# Nanobody design against Cas2

The target is the CRISPR-associated endoribonuclease Cas2 from an unclassified Thermoplasma.

Target sequence: MYAILVYDVDEKRVSKINKYLKRYLIWVQNSVFEGEITDALLNEMMEGLDERLEEGDSVILYKFKTKGYVDRFIIGEKRDLNVI

Starting nanobody (VHH, 125 residues): EVQLVESGGGLVQPGGSLRLSCAASGVTYNIRTVGWFRQAPGKGREFVATHKRDSDGSRTNYADSVKGRFTISRDNAGNSVYLQMNSLRAEDTAVYYCLFREFNPNAEEMRKNYWGQGTQVTVSS

Co-folded model of the target and the binder:
């Protein structure tokens, strides 16, 4: 499946959360991650994320059956999302 | 149906102690997070403490205002949570709510919160 994940945490914890999520997904920008992932790994990632979040934090996960359901459009500078 | 029964609230003098208890019934799921929140008159619900159970043990977290004074604990079965409150202050006066939080990574809302009815704690001379 293909996943897009957006999170909102205290700025002092952003580095820690980013380091964790990079084990599973590709960092797009800010607090946004995306990539292909299995159901088992997605569940593992979300459980570990729930353990790491503090009160007041939030996460939104968008799941798609395949990357083909996602049309990405960019204005401005972009990261190389194809490195992995 | 999950039901939560809180107890242990009351009136206490500044510097005193209380121990809150919350017993859950109807729990058939693995509840990883339990905790306590409080609401003072005219204010929003405020975080107090959480106890998280994971595969390797447990982790507690406290609001800065209660660190060193309050201790959260959970029984071995995981169906009861406690809050030991020491060195109580007037600003600790609130209705205290226990929280049992279910996590399901396959649900649209992955966290489901079960709240108790609340127990009043009043710290007054």
């Amino acid at each position: 499946m293909y996943a897009i994940l957006v999170y909102d945490v205290d700025e002092k914890r952003v580095s820690k959360i980013n380091k964790y999520l990079k084990r599973y997904l590709i960092w797009v920008q800010n607090s946004v991650f995306e990539g292909e992932i299995t159901d088992a790994l997605l569940n593992e990632m979300m459980e570990g994320l729930d353990e790491r979040l503090e009160e007041g934090d939030s996460v939104i996960l968008y799941k798609f059956k395949t990357k083909g359901y996602v049309d990405r459009f960019i204005i401005g500078e972009k990261r190389d999302l194809n490195v992995i | 149906e999950v039901q939560l029964v809180e107890s242990g609230g009351g009136l206490v003098q500044p510097g005193g102690s209380l121990r809150l208890s919350c017993a859950a019934s109807g729990v058939t799921y693995n509840i990883r997070t339990v905790g306590w929140f409080r609401q003072a008159p005219g204010k929003g619900r405020e975080f107090v403490a959480t106890h998280k159970r994971d595969s390797d043990g447990s982790r507690t977290n406290y609001a800065d205002s209660v660190k060193g004074r309050f201790t959260i604990s959970r029984d071995n079965a995981g169906n009861s949570v406690y809050l030991q409150m020491n060195s109580l202050r007037a600003e600790d006066t609130a209705v205290y709510y226990c929280l049992f939080r279910e996590f399901n990574p396959n649900a649209e809302e992955m966290r489901k919160n079960y709240w108790g009815q609340g127990t009043q704690v009043t710290v007054s001379s």

The site on the target comprises helical residues N43, M46, E47, D50, E51 and R52, loop residues L53, E54 and E55, and strand residues L61 and K63. It is strongly acidic, with some nonpolar surface at M46 and the leucines. Numbering runs sequentially along each chain and follows no antibody scheme.

All structures and binding outcomes here are computed, and none is measured. Each design is made from the best one so far, called the baseline, and compared with it. Mutations are always in the binder.

## 1. R111K

Binder R111, in CDR3, forms a salt bridge with target D50 and hydrogen-bonds to its backbone. R111K is predicted to make binding much weaker. The mutant has no reliable placement on the target, so its contacts cannot be read. Lysine keeps the charge, which suggests that arginine's reach or its branched, hydrogen-bonding guanidinium group matters here.

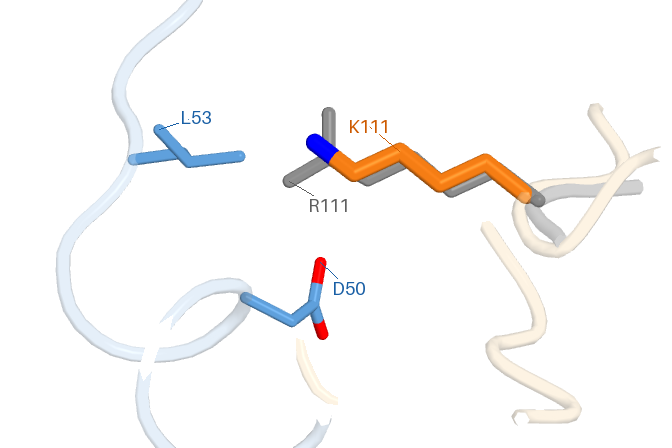
R111K beside target D50 and L53, with the old side chain gray, the new one orange and target residues blue. Throughout, dashed lines are the polar contacts of just the one model drawn; the discussion ignores those that don't recur across predictions.

## 2. F103I

Binder F103, in CDR3, lies against M46, E47 and D50 on the target helix. Following F103I, the binder is expected to bind far more weakly, and no trustworthy complex emerges. Isoleucine is hydrophobic too, but its shorter, branched shape probably cannot cover the helix as a flat ring does.

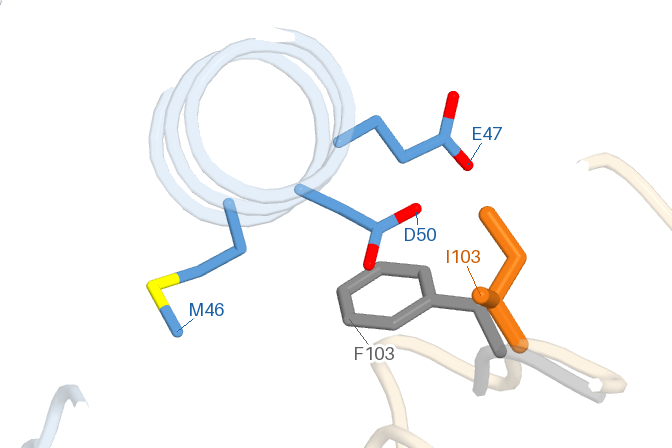
F103I with target M46, E47 and D50.

## 3. R101S

Binder R101, in CDR3, makes a salt bridge to target E55. With R101S, predicted binding is sharply down against the baseline. The bound arrangement becomes uncertain. Serine has neither the length nor the charge to pair with E55, so the mutation likely removes an anchor on the target loop.

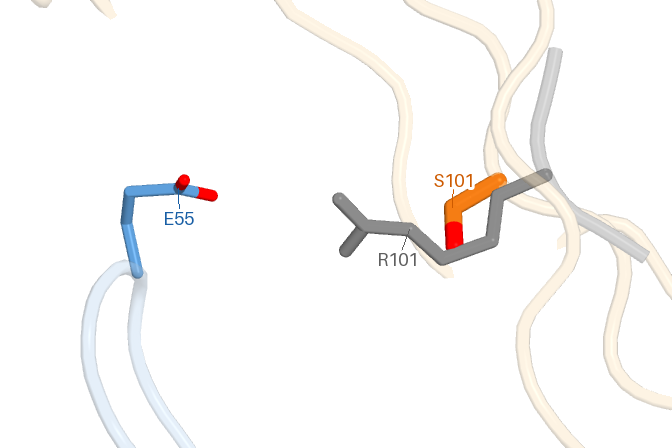
R101S with target E55.

## 4. E108R

Binder E108, in CDR3, has no lasting contact with the target. E108R is a predicted improvement and enters the baseline.

R108 makes no steady contact either, but other binder residues gain them: T50 meets target E55, P105 meets target E47, and N106 hydrogen-bonds to target N43. Reversing the charge may ease longer-range repulsion from the acidic site or shift how CDR3 sits.

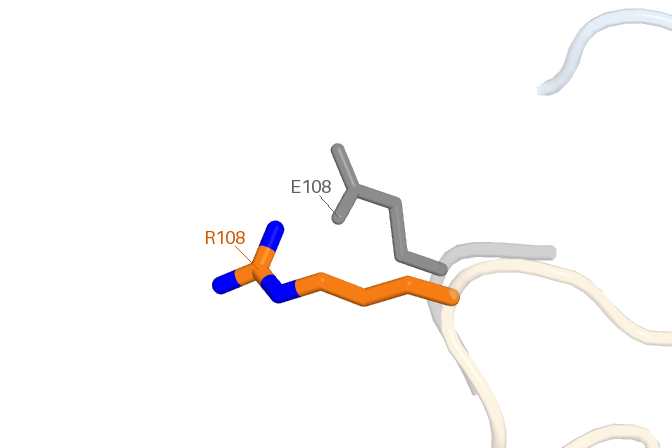
E108R, with no target residue near enough to draw.

## 5. F103L

The ring of binder F103 still covers target M46, E47 and D50. F103L makes modelled binding much weaker. Leucine keeps touching E47 and D50 but loses M46, and binder R32 loses a salt bridge to target D50. Together with F103I, this suggests that hydrophobicity alone is insufficient and that the ring's size and shape count.

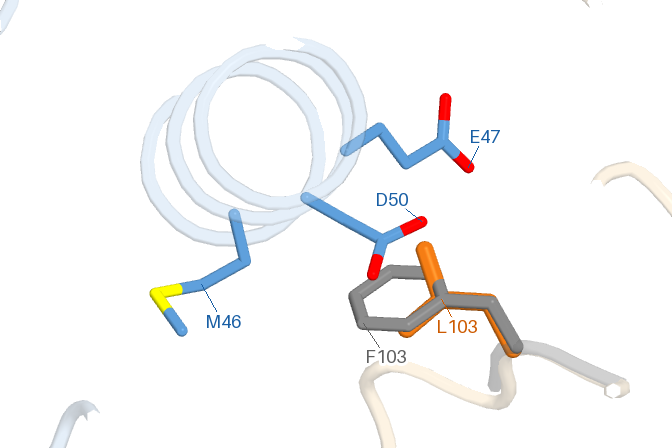
F103L with target M46, E47 and D50.

## 6. T50I/S55N/R101K

In the binder's CDR2, T50 rests against target E55 and S55 grazes target E51. Binder R101 pairs with E55. Following T50I/S55N/R101K, the binder is predicted to bind far more weakly.

K101 keeps the salt bridge and N55 still grazes E51, but I50 has no steady contact. Binder F47 also leaves E55, and hydrogen bonds vanish between binder K52 and the target L53 backbone and between binder N61 and target E54. The hold on the target loop seems to loosen, though no single mutation can be blamed.

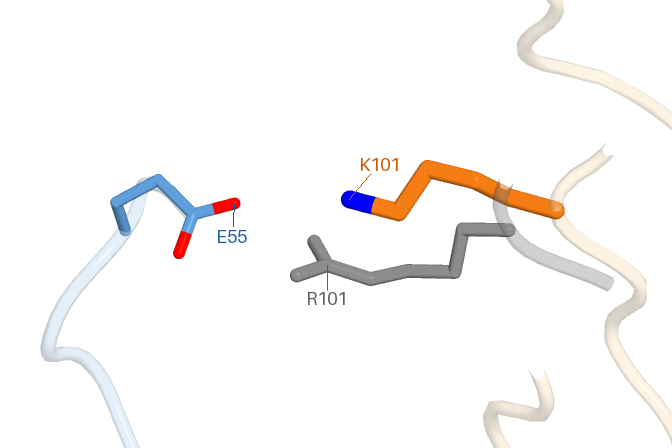
R101K with target E55.

## 7. R32K/K52R/R101Q

Binder R32, in CDR1, forms salt bridges with target D50 and E51. Binder K52 hydrogen-bonds to the target backbone at D50 and L53, while binder R101 pairs with target E55. With R32K/K52R/R101Q, computed binding falls far below the baseline, and no dependable binding mode remains. Losing the charge at 101 is a plausible cause, as with R101S, but the other swaps may contribute.

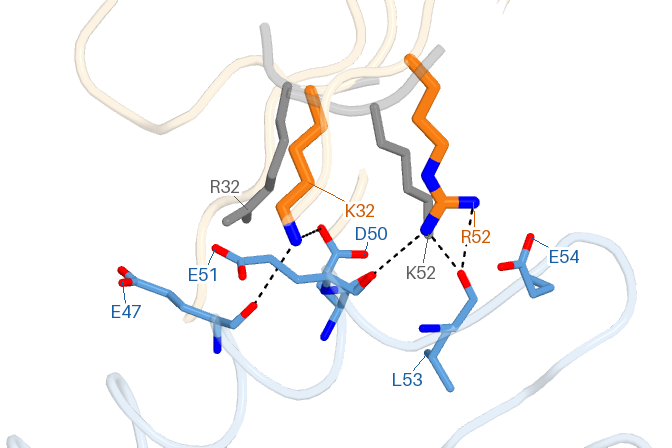
R32K and K52R with target E47, D50, E51, L53 and E54.

## 8. R59N/N106H/M110Y

Binder R59, in CDR2, hydrogen-bonds to the target E51 backbone and forms a salt bridge with target E54. Binder N106 hydrogen-bonds to target N43, and binder M110 touches target M46. R59N/N106H/M110Y is a large predicted impairment.

Y110 reaches both M46 and L61 on the target, but N59 and H106 hold no steady contacts, and binder P105 leaves target E47. The added nonpolar contact apparently does not make up for the lost polar ones.

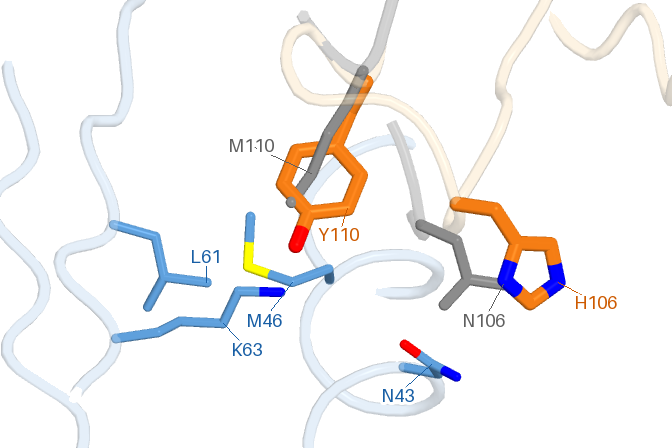
M110Y and N106H with target N43, M46, L61 and K63.

## 9. S55W/N106D/R111K

Binder S55 brushes target E51, binder N106 bonds to target N43, and binder R111 holds target D50. S55W/N106D/R111K makes predicted binding much weaker, leaving the binder's position unresolved. R111K does this alone in design 1, so little can be concluded about the bulky tryptophan or the added negative charge.

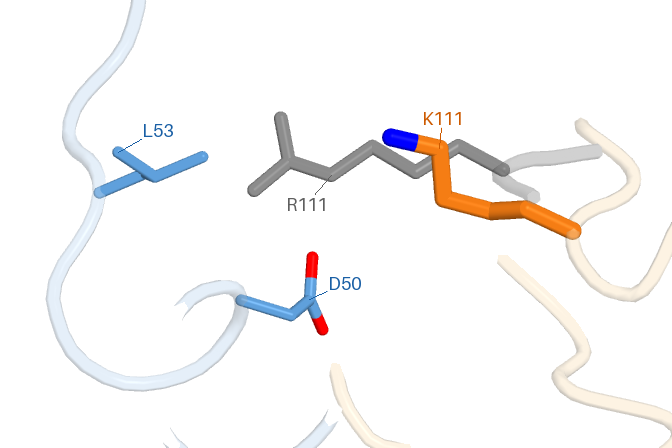
R111K with target D50 and L53, the variant overlaid on the earlier design's pose.

## 10. S55P/R59V

Binder S55 lightly touches target E51, while binder R59 engages the E51 backbone and target E54. Following S55P/R59V, the binder is expected to bind more weakly.

P55 settles against E51, but V59 has no stable partner, and binder F47 and T50 lose target E55. An unfavorable approach between binder D54 and target E51 also disappears. The loss of arginine's polar contacts, which valine cannot make, probably outweighs that relief, although proline may play a part.

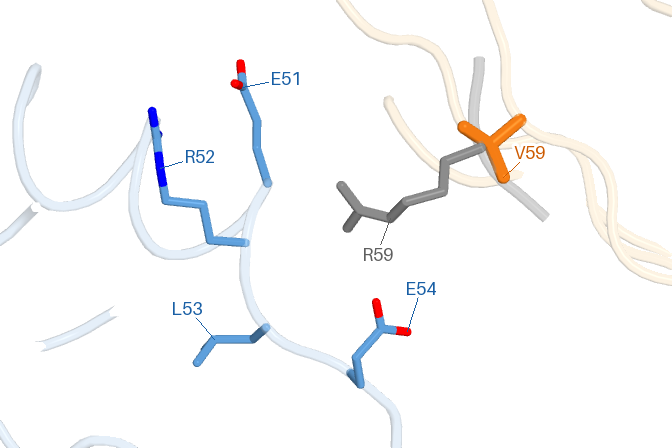
R59V with target E51, R52, L53 and E54.

## 11. F103Y/P105K/R111D

Binder F103 covers target M46, E47 and D50, binder P105 rests on target N43 and E47, and binder R111 pairs with D50. With F103Y/P105K/R111D, modelled binding is far down against the baseline. No credible complex forms in the prediction. An aspartate facing D50 would replace attraction with repulsion, a likely contributor, but the tyrosine and lysine cannot be judged separately.

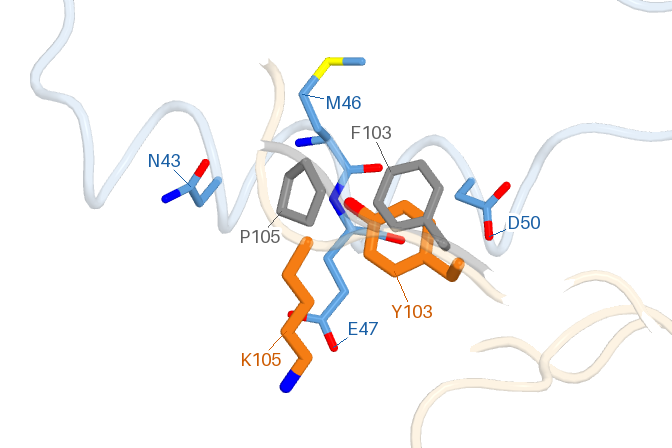
F103Y and P105K with target N43, M46, E47 and D50.

## 12. D54I/S58V

Binder D54, in CDR2, touches target E51, bringing negative charges together. Binder S58 has no steady target contact. D54I/S58V is a computed improvement, and both mutations join E108R in the baseline.

I54 lies against E51 without the repulsion, while V58 remains unengaged. The backbone of binder S55 gains a hydrogen bond to E51, although binder R32 loses its salt bridge there and binder R59 approaches the like-charged target K16. Removing the acid is the likeliest benefit, but neither mutation is tested alone.

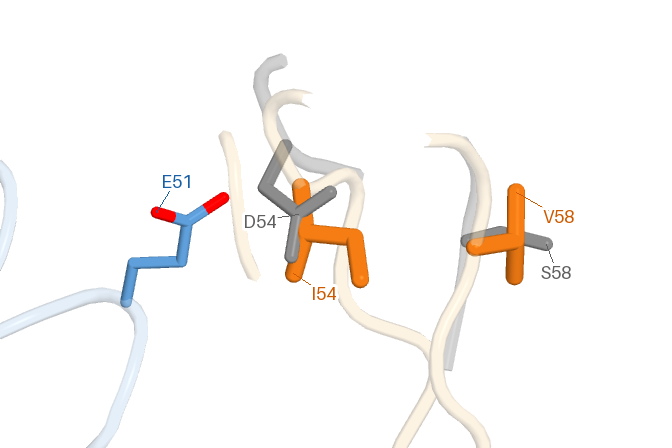
D54I and S58V with target E51.

## 13. Y29R

Binder Y29, in CDR1, makes no persistent contact with the target. Y29R leaves predicted binding about the same and is not kept. R29 finds no partner either. Extra positive charge does not appear to help at every position, even against an acidic site.

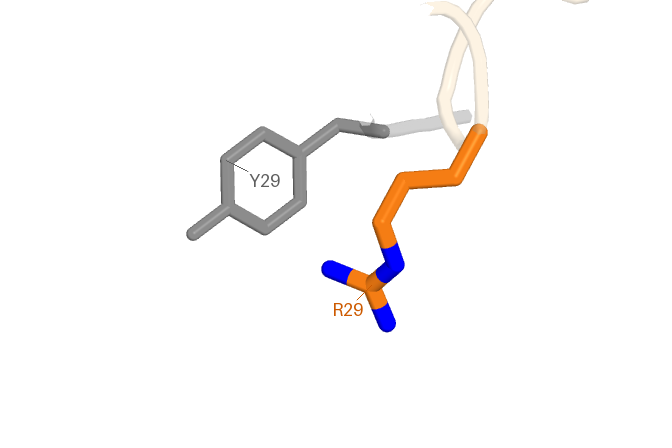
Y29R, with no target residue near enough to draw.

## 14. T50I/E102K/N106R

Binder T50 touches target E55, binder E102 has no steady contact, and binder N106 hydrogen-bonds to target N43. Following T50I/E102K/N106R, the binder is predicted to bind more strongly, and all three mutations enter the baseline.

I50 sits against E55, R106 rests on N43 in place of the hydrogen bond, and K102 stays unengaged. Binder R32 loses its salt bridge to target D50. These contacts do not explain the gain, though a more positive CDR3 may suit the acidic surface. T50I also appears in design 6, with the opposite outcome, so its own effect is unclear.

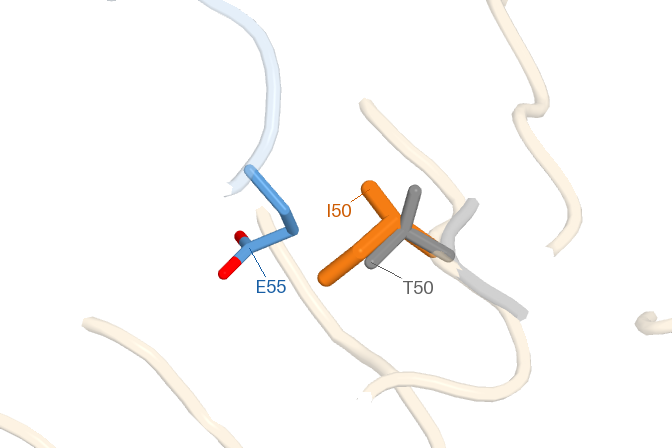
T50I with target E55.

## 15. I50M/R59P

Binder I50 contacts target E55, and binder R59 hydrogen-bonds to the target E51 backbone. With I50M/R59P, computed binding is down against the baseline.

M50 still meets E55, but P59 has no steady contact, and binder S55 loses its backbone bond to E51. Proline cannot donate a hydrogen bond and may distort CDR2. Every design that replaces R59 fares worse, which suggests a role for this arginine, though each carries other mutations.

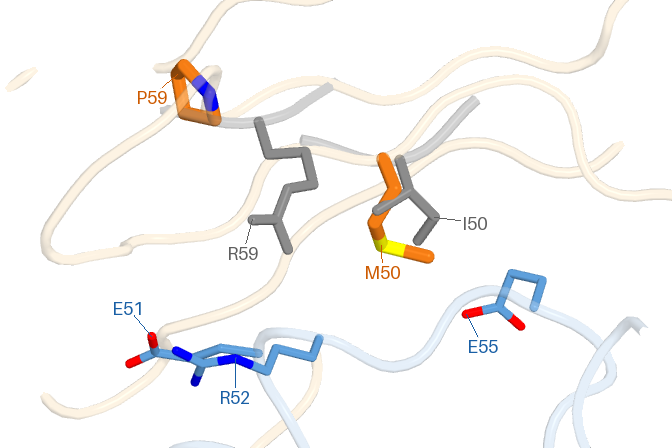
R59P and I50M with target E51, R52 and E55.

## 16. R32P/F103D/R106K

Binder R32 now forms a salt bridge with target E47. Binder F103 covers target M46, E47 and D50, and binder R106 touches target N43. R32P/F103D/R106K is a severe predicted impairment, with no reliable docking arrangement. Plausibly, aspartate at 103 is repelled by the target's acids, while proline at 32 gives up a charge pair. Their separate effects are unknown.

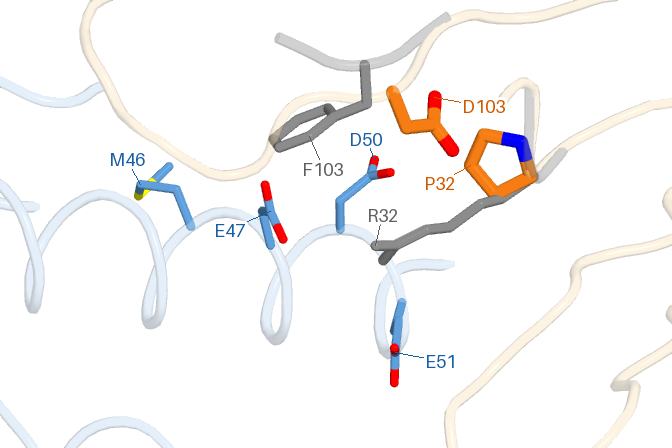
F103D and R32P with target M46, E47, D50 and E51, the variant overlaid on the earlier design's pose.

## 17. K52H/F103K/P105N

Binder K52 hydrogen-bonds to the target backbone at D50, E51 and L53. Binder F103 and P105 together cover target N43, M46, E47 and D50. K52H/F103K/P105N makes modelled binding much weaker, and the complex is too uncertain to show contacts. Histidine is shorter than lysine and mostly neutral, so it may miss the backbone carbonyls. Losing the ring at 103 is again a likely cost.

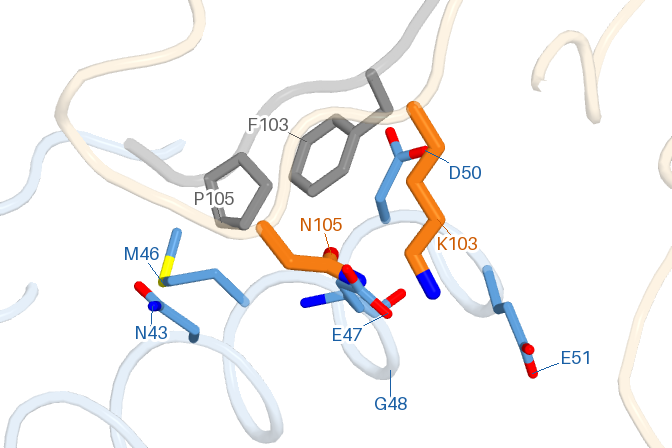
P105N and F103K with target N43, M46, E47, G48, D50 and E51, the variant overlaid on the earlier design's pose.

## 18. S55G/R106F

The backbone of binder S55 hydrogen-bonds to target E51, and binder R106 lies against target N43. Following S55G/R106F, the binder is expected to bind more weakly.

F106 still touches N43, but G55 disengages. Binder K52 loses its bond to the E51 backbone, binder I54 leaves E51, and binder F37 leaves target E55. Glycine may make CDR2 too flexible, and phenylalanine removes a positive charge. Either could account for the decline.

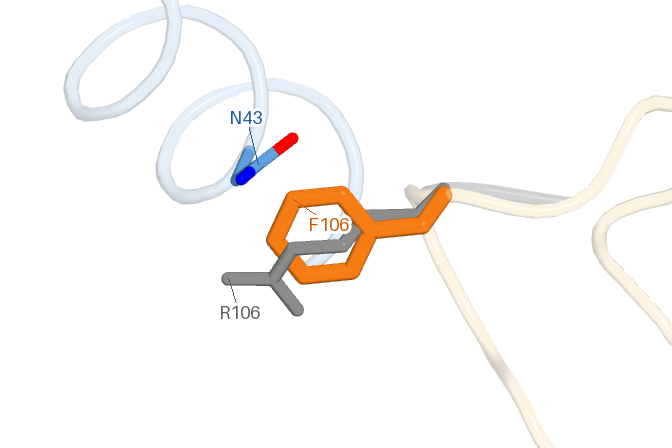
R106F with target N43.

## The final design

The best design is design 14, which carries T50I/D54I/S58V/E102K/N106R/E108R. Its predicted binding is far stronger than that of the starting nanobody, and its interface is modelled with confidence.

Final sequence: EVQLVESGGGLVQPGGSLRLSCAASGVTYNIRTVGWFRQAPGKGREFVAIHKRISDGVRTNYADSVKGRFTISRDNAGNSVYLQMNSLRAEDTAVYYCLFRKFNPRAREMRKNYWGQGTQVTVSS

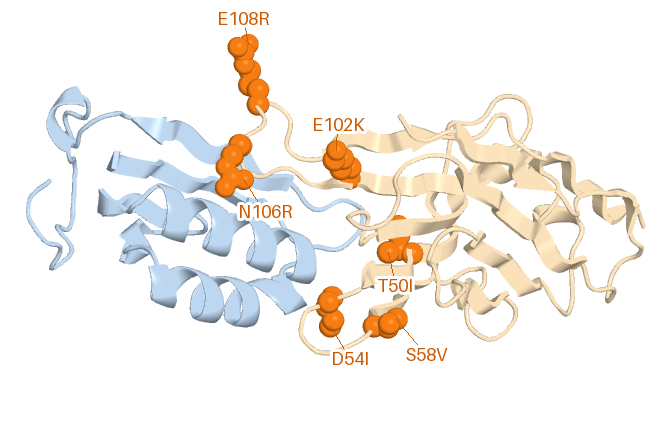
The final complex, with the target pale blue, the binder pale orange and side chains that differ from the start as orange spheres.

## What this target wants from a binder

The predictions favor long, positive side chains for the target's acids and an aromatic ring against its helix. The clearest evidence comes from single mutations in CDR3. Binder R101 pairs with target E55, binder R111 pairs with target D50, and binder F103 covers target M46, E47 and D50. Serine at 101, lysine at 111, and isoleucine or leucine at 103 all carry large predicted costs, so even conservative swaps can be disfavored.

Evidence for CDR2 comes from combined mutations and is less certain. The predictions favor binder K52 and R59 as hydrogen-bond donors to the target backbone around E51, with a nonpolar residue at binder position 54 and serine at 55. Around these, binder F37, F47 and I50 offer nonpolar surface to target E55, and binder R32 pairs with target E47. Binder P105, R106 and M110 line the target helix near N43 and M46.

The predictions also favor fewer acids in the binding loops. Every improved design removes one, at binder position 108, 54 or 102, even where it makes no steady contact, whereas simply adding arginine at 29 changes little. They argue against placing acids opposite this site, shortening the side chains that reach its carboxylates and backbone, or giving up the ring at 103.